Changing a minibinder against a nucleotidyltransferase domain-containing protein

The starting design is a 94-residue minibinder that lays its first two helices against a nucleotidyltransferase domain-containing protein from the Bacteroidota/Chlorobiota group.

Target sequence, possibly one domain of the protein: MPYGLSENILRQLTAVFDKYIQINEVILYGSRAKGNYNEGSDIDLTIVGDQLDFSILQQVNTDIDQLNLPWLFDISDYKTINNKKLIDHINRVGITIYKEEQ

Starting design: DDELVREYREDRALYREVKRLARKRGEEEVLERAYAIWQEARQVYRASEFDDDDPDEDEVLEPLRRFREEVGENFAGEDVDEVRDFERERRRRR

On binder helix 1, Arg12 and Arg23 form salt bridges with target Asp42 and Asp65. Helix 2 gathers Leu31, Glu32 and Tyr35 around target Phe54, offers Arg42 and Arg46 to target Asp44, and brings Gln43, Ala47 and Phe50 against target Leu86. All structures and outcomes here are computed, reflecting a model's assessment of the interface and no measurement.

Each round changes the template, meaning the best design so far.

1. What does Y8G+F50L do to the starting design? Prediction: it is strongly damaging. Binder Tyr8 only grazes target Asp42 and Asp74, while binder Phe50 rests against target Gly30, Leu86 and His89. The variant cannot be placed reliably, so there are no new contacts to explain the result, though glycine may destabilize helix 1.

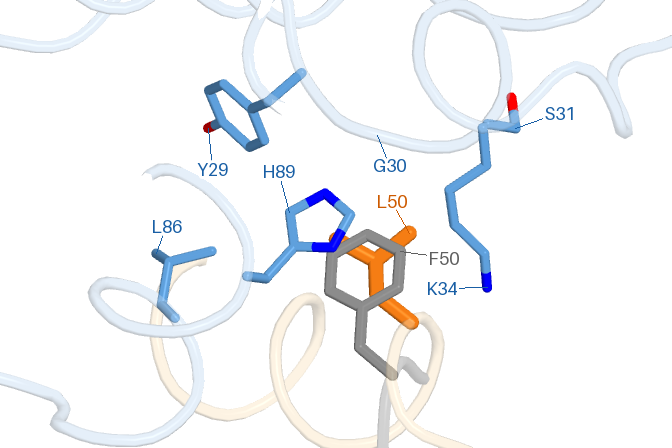
F50L near target Gly30, Leu86 and His89, with the old side chain gray, the new one orange and target residues blue. Dashes in these pictures mark polar contacts in a single prediction; the text goes by what most predictions agree on, which may be fewer bonds.

2. How does R16Q+Y35E+F50W fare? Prediction: the combination is damaging. Binder residue 16 leaves target Leu72, and residue 35 keeps target Phe54 but loses Leu57. The larger Trp50 adds target Tyr29 and Lys34 to its neighbours. A charged glutamate on a hydrophobic patch is one plausible cost.

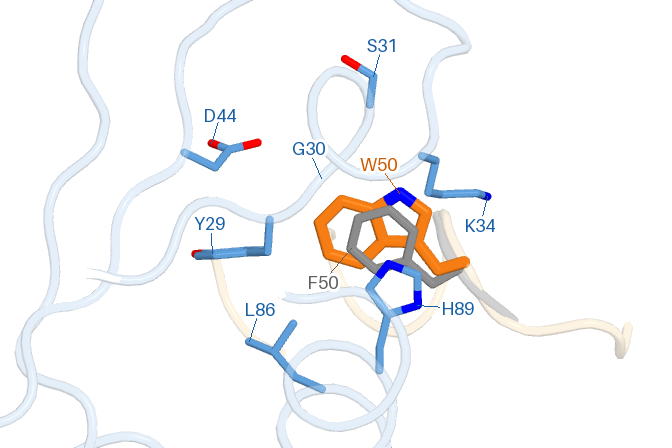
F50W among target Tyr29, Gly30, Lys34, Leu86 and His89.

3. What follows from R23Y+Q43I+F50Y? Prediction: this round is damaging. Binder Tyr23 leans on target Thr62, giving up a hydrogen bond to Gln58 and the salt bridge to Asp65. Binder Ile43 cannot make glutamine's bond to the backbone of target Asn82, while Tyr50 keeps phenylalanine's neighbours. The lost polar links may be responsible.

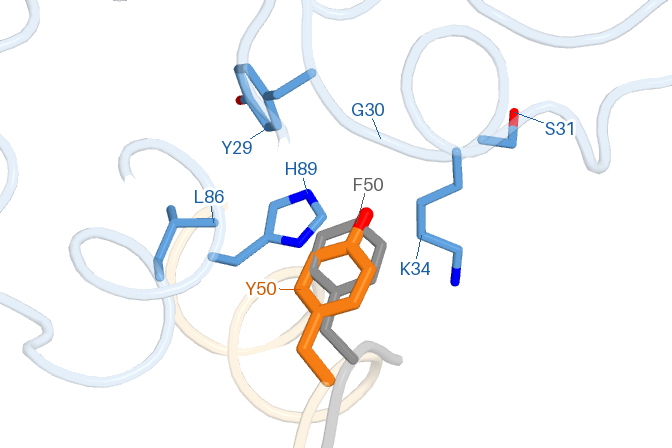
F50Y beside target Gly30, Leu86 and His89.

4. What is the effect of E32G+V44Q? Prediction: the pair is damaging. Binder Gln44 turns a faint contact with target Asn83 into a hydrogen bond, but Gly32 loses most of glutamate's contact with target Phe54. That loss, or glycine's flexibility within helix 2, probably outweighs the new bond.

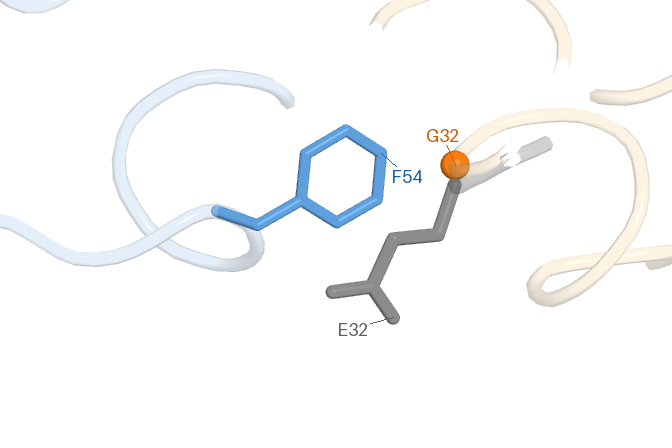
E32G next to target Phe54.

5. How does R16H+K19R, on helix 1, compare with the template? Prediction: it is advantageous, and both changes carry forward. Binder His16 stays against target Leu72 and adds a hydrogen bond to Asp74. Where Lys19 hardly reaches the target, Arg19 lies along its Asn61 and pairs with Asp65. Binder Arg20 also bridges to Asp65 as Arg23 lets go of it. Fuller engagement of these target aspartates likely helps.

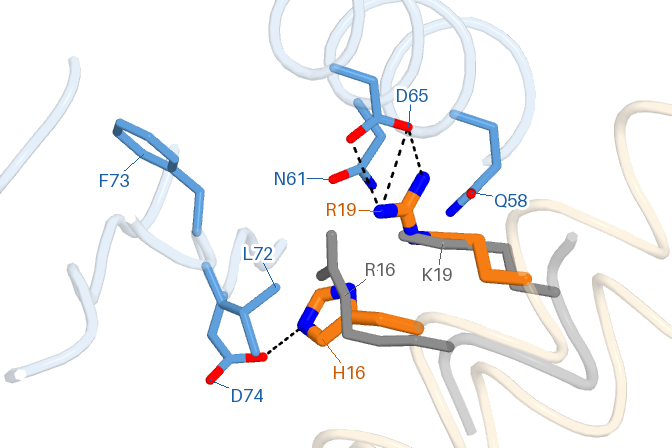
R16H+K19R with target Asn61, Asp65, Leu72 and Asp74.

6. What happens with R19Q+Q43L? Prediction: the result is strongly damaging. Neutral Gln19 loses target Asn61 and Asp65, and binder Arg20 loses its salt bridge too. Binder Leu43 still meets target Ile81 and Leu86 but cannot bond to the backbone of Asn82 and Asn83. Both helices thus seem to lose a polar anchor.

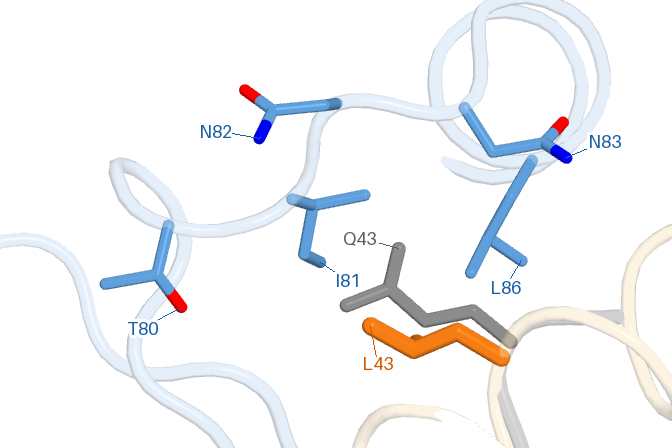
Q43L beside target Ile81, Asn82, Asn83 and Leu86.

7. Where does R12F+R23E leave the design? Prediction: these changes are damaging. Binder Phe12 spreads onto target Leu72 and Phe73 but forfeits salt bridges to Asp42 and Asp74. Binder Glu23 keeps a hydrogen bond to target Thr62 while losing Gln58 and Gln59. A nonpolar ring and an extra negative charge probably suit this acidic face poorly.

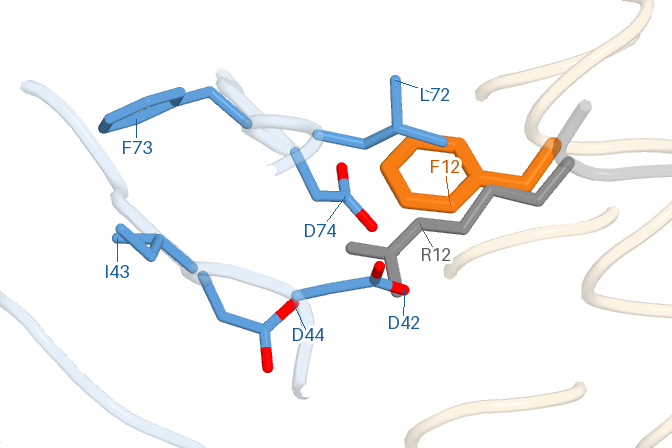
R12F near target Asp42, Leu72, Phe73 and Asp74.

8. What comes of E28D+E32V+Y35R+R46I, all on helix 2? Prediction: the set is severely damaging. The binder shifts, with Arg35 leaving target Phe54 and Leu57 for Asn61. Binder Ile46 trades the salt bridge to target Asp44 for contact with Leu86. Binder Val32 meets target Phe54 and Gln58, and Asp28 has no lasting partner. Losing both an aromatic contact and a charge pair may explain the shift.

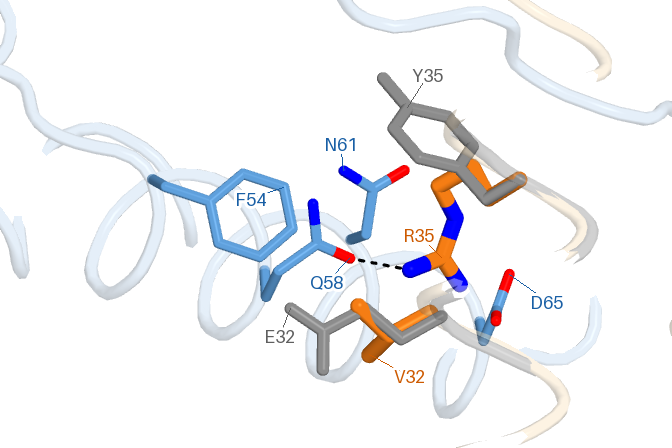
Y35R+E32V near target Phe54, Gln58 and Asn61, with the old binder overlaid on the new pose.

9. How does the template respond to R20E+Q39L+V44M+F50Y? Prediction: together they are damaging. Binder Glu20 puts a negative charge beside target Asp65, replacing a salt bridge with likely repulsion. Binder Tyr50 gains a hydrogen bond to target Asp44 but loses Leu86. Binder positions 39 and 44 remain marginal.

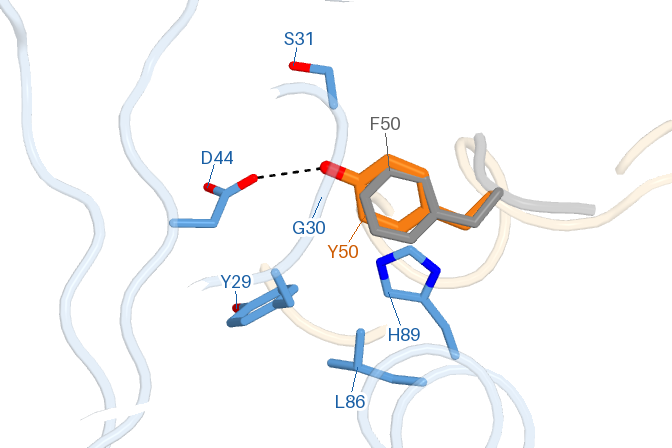
F50Y with target Tyr29, Asp44, Leu86 and His89.

10. What about L31M+Q39M+A47R? Prediction: this trio is strongly damaging. Binder Met31 only skims target Phe54 and Gln58, where leucine sits snugly, and Met39 stays peripheral. Binder residue 47 moves from target Lys85 to Asn83, perhaps because arginine and lysine repel. These modest differences do not fully explain so large an effect.

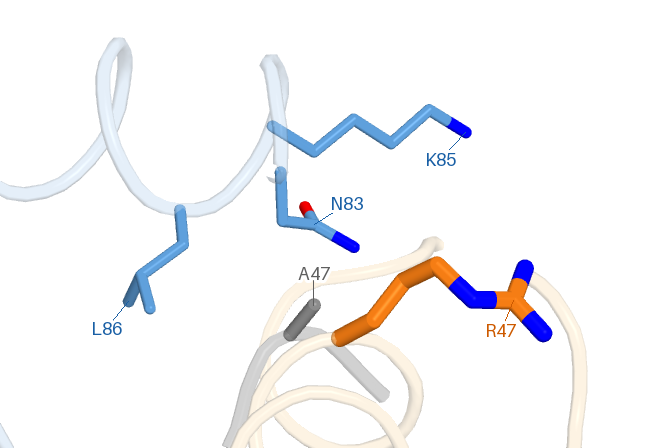
A47R near target Asn83, Lys85 and Leu86.

11. How does E28D+W38Y+Q43E turn out? Prediction: it is tolerated, with no clear gain, so the template stays. Binder Glu43, shaped much like glutamine, retains contact with target Ile81 and Leu86 and the backbone bonds to Asn82 and Asn83. Binder positions 28 and 38 have little contact to lose, which may explain the even result.

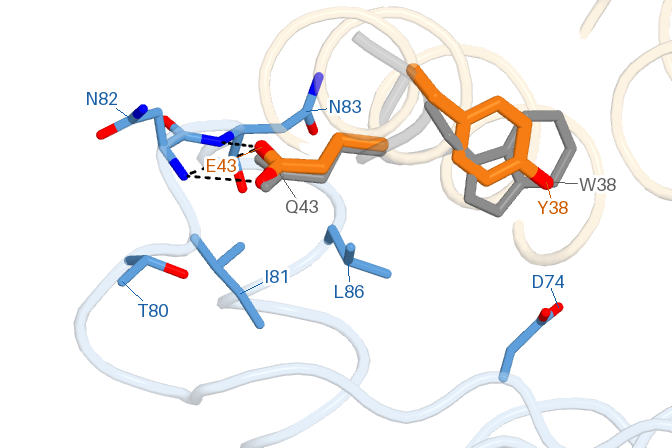
Q43E+W38Y with target Asp74, Ile81, Asn82, Asn83 and Leu86.

12. What does R12N+R46K+F50A bring? Prediction: the set is advantageous and enters the template. Binder Asn12 replaces salt bridges to target Asp42 and Asp74 with hydrogen bonds. Binder Lys46 keeps the bridge to target Asp44 and nestles against that residue and Leu86. Binder Ala50 retains only target His89, so a large ring there appears dispensable. No change can be credited individually.

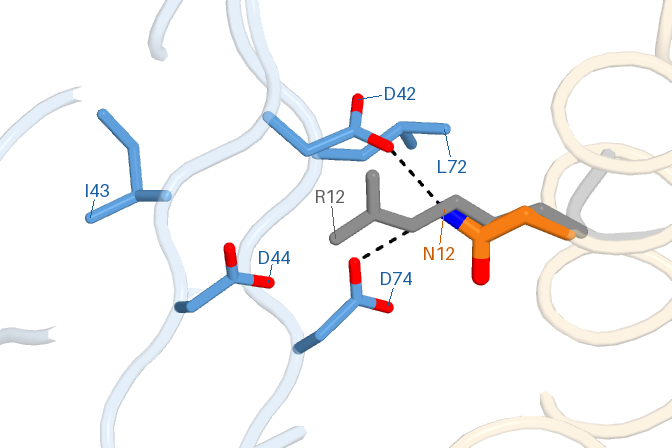
R12N beside target Asp42 and Asp74.

13. What is the outcome of L21V+L31F? Prediction: the pair is tolerated, about level with the template, and is not kept. Binder residue 21 stays off the interface. Binder Phe31 holds target Phe54 but loses Gln58, suggesting that another hydrophobic side chain can serve here.

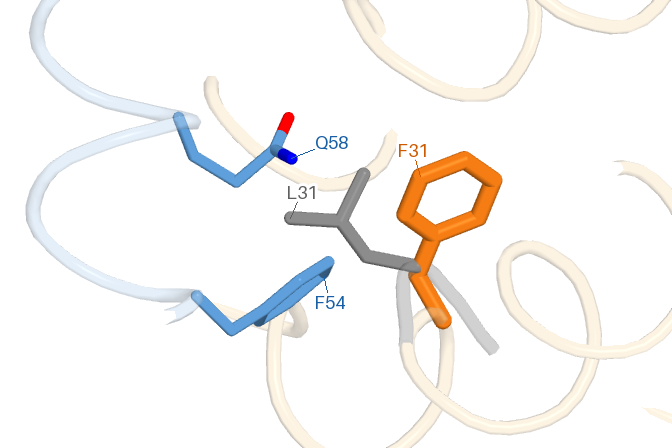
L31F next to target Phe54 and Gln58.

14. How does R19Q+Q43F+E49L perform? Prediction: it is damaging. Binder Leu49 removes a negative charge near target Asp44, which might be expected to help. However, binder positions 19 and 20 lose their bridges to target Asp65. Binder Phe43 touches target Ser76, Ile81 and Leu86 without the backbone bonds. As in round 6, the polar losses seem to dominate.

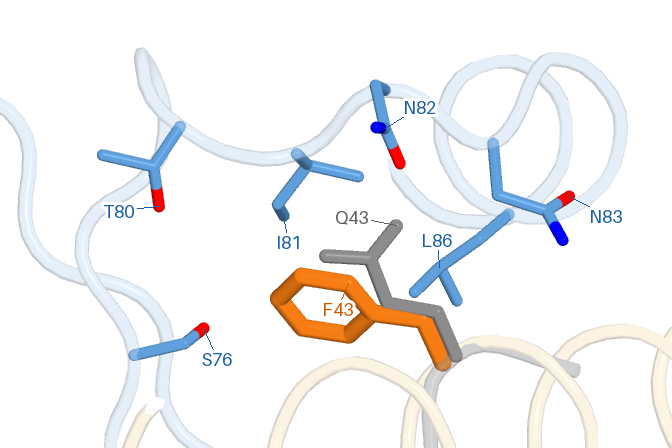
Q43F among target Ser76, Ile81, Asn82, Asn83 and Leu86.

15. What results from R42H+D52P+A76G+D85E? Prediction: the combination is advantageous, and all four changes carry forward. Binder His42 gives up salt bridges to target Asp44 and Asp74 and a bond to Tyr29, but hydrogen-bonds to Asp44 and stays against Asp74. Binder Trp38 now bonds to target Asp74, and binder Lys46 reaches target Tyr29. The compact histidine may let its neighbours settle, though the other changes, all off the interface, could act through the fold.

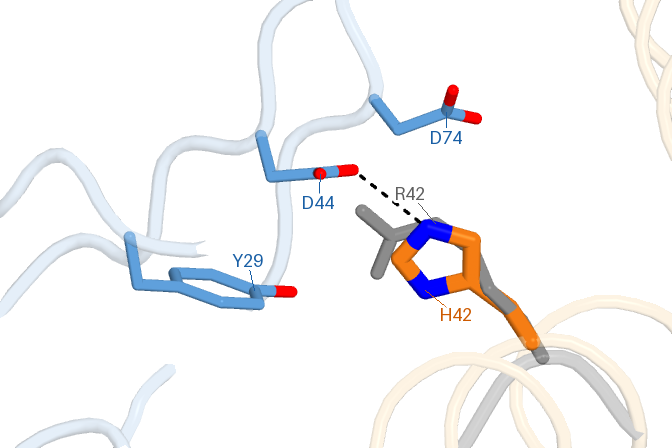
R42H with target Tyr29, Asp44 and Asp74.

16. What does E28L+Y35D do? Prediction: the changes are damaging. Binder Leu28 loses a faint contact with target Phe54. Binder Asp35 still meets Phe54 but no longer reaches target Leu57. A short, charged side chain is probably a poor substitute for a ring on this nonpolar surface.

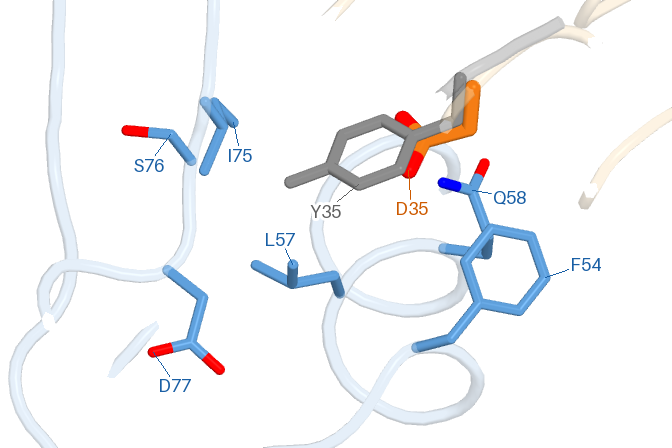
Y35D beside target Phe54 and Leu57.

17. And what of Y35D+A47V? Prediction: this pairing is severely damaging. Binder Asp35 again loses target Leu57, while Val47 keeps alanine's contacts with target Lys85 and Leu86. The contacts do not explain why it fares worse than round 16, although valine is generally less suited to helices than alanine.

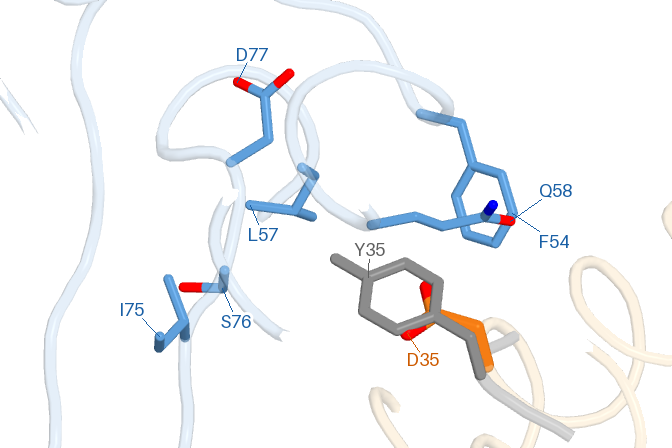
Y35D near target Phe54, Leu57, Ser76 and Asp77.

18. How does A13L+E28D+L31A compare? Prediction: it is tolerated, making little difference, and the template is retained. Binder Ala31 keeps target Phe54 but drops Gln58, which binder Asp28 picks up through a hydrogen bond, possibly compensating. Binder Leu13, like alanine, just brushes target Leu72.

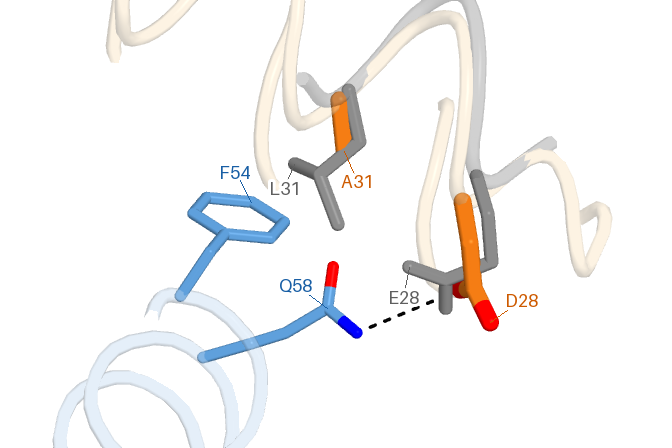
L31A+E28D with target Phe54 and Gln58.

19. What is the effect of N12R+Y35D+H42R? Prediction: the round is strongly damaging. Binder Arg12 regains salt bridges to target Asp42 and Asp74, but binder His16 loses target Leu72 and Asp74. Binder Arg42 turns from target Asp44 toward Ile75 and Ser76, and binder Asp35 lacks the contact with target Leu57. Crowding by the arginines may compound the loss of tyrosine.

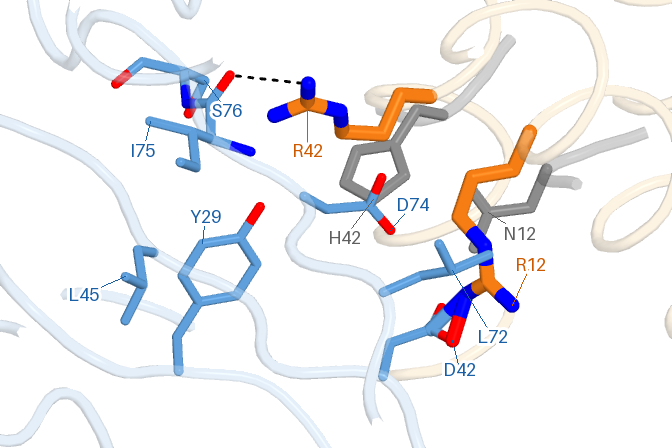
H42R+N12R near target Asp42, Leu72, Asp74, Ile75 and Ser76.

The best design overall comes from round 15 and is predicted to be far better than the start. It carries R12N+R16H+K19R+R42H+R46K+F50A+D52P+A76G+D85E.

Final design: DDELVREYREDNALYHEVRRLARKRGEEEVLERAYAIWQEAHQVYKASEADPDDPDEDEVLEPLRRFREEVGENFGGEDVDEVREFERERRRRR

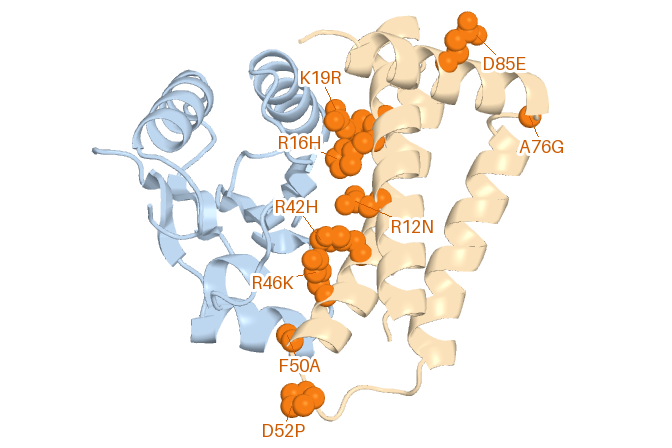
The final complex, with the target pale blue, the binder pale orange and side chains that differ from the start as orange spheres.

What does this target want from a binder? Every round combines changes, so preferences at individual positions are inferences. Along the target's acidic face, the predictions favor arginines at binder positions 19 and 20 for target Asp65, and lysine at 46 for target Asp42 and Asp44. Around target Asp42, Asp44 and Asp74, they favor compact hydrogen-bonding side chains, binder Asn12, His16 and His42, over a cluster of arginines. Binder Tyr8 and Trp38 add hydrogen bonds there, and Arg23 holds target Gln58 and Thr62.

On helix 2, the predictions favor tyrosine at 35 against target Phe54 and Leu57, supported by a nonpolar residue at 31 and a side chain at 32 that reaches Phe54. Binder position 43 does best with glutamine or glutamate, which can bond to the backbone of target Asn82 and Asn83, and alanine suffices at 47 and 50. The predictions weigh against a charge at 35, acidic residues at 20 or 23, glutamine at 19, nonpolar residues at 43, larger side chains at 47, and glycine within the two contacting helices.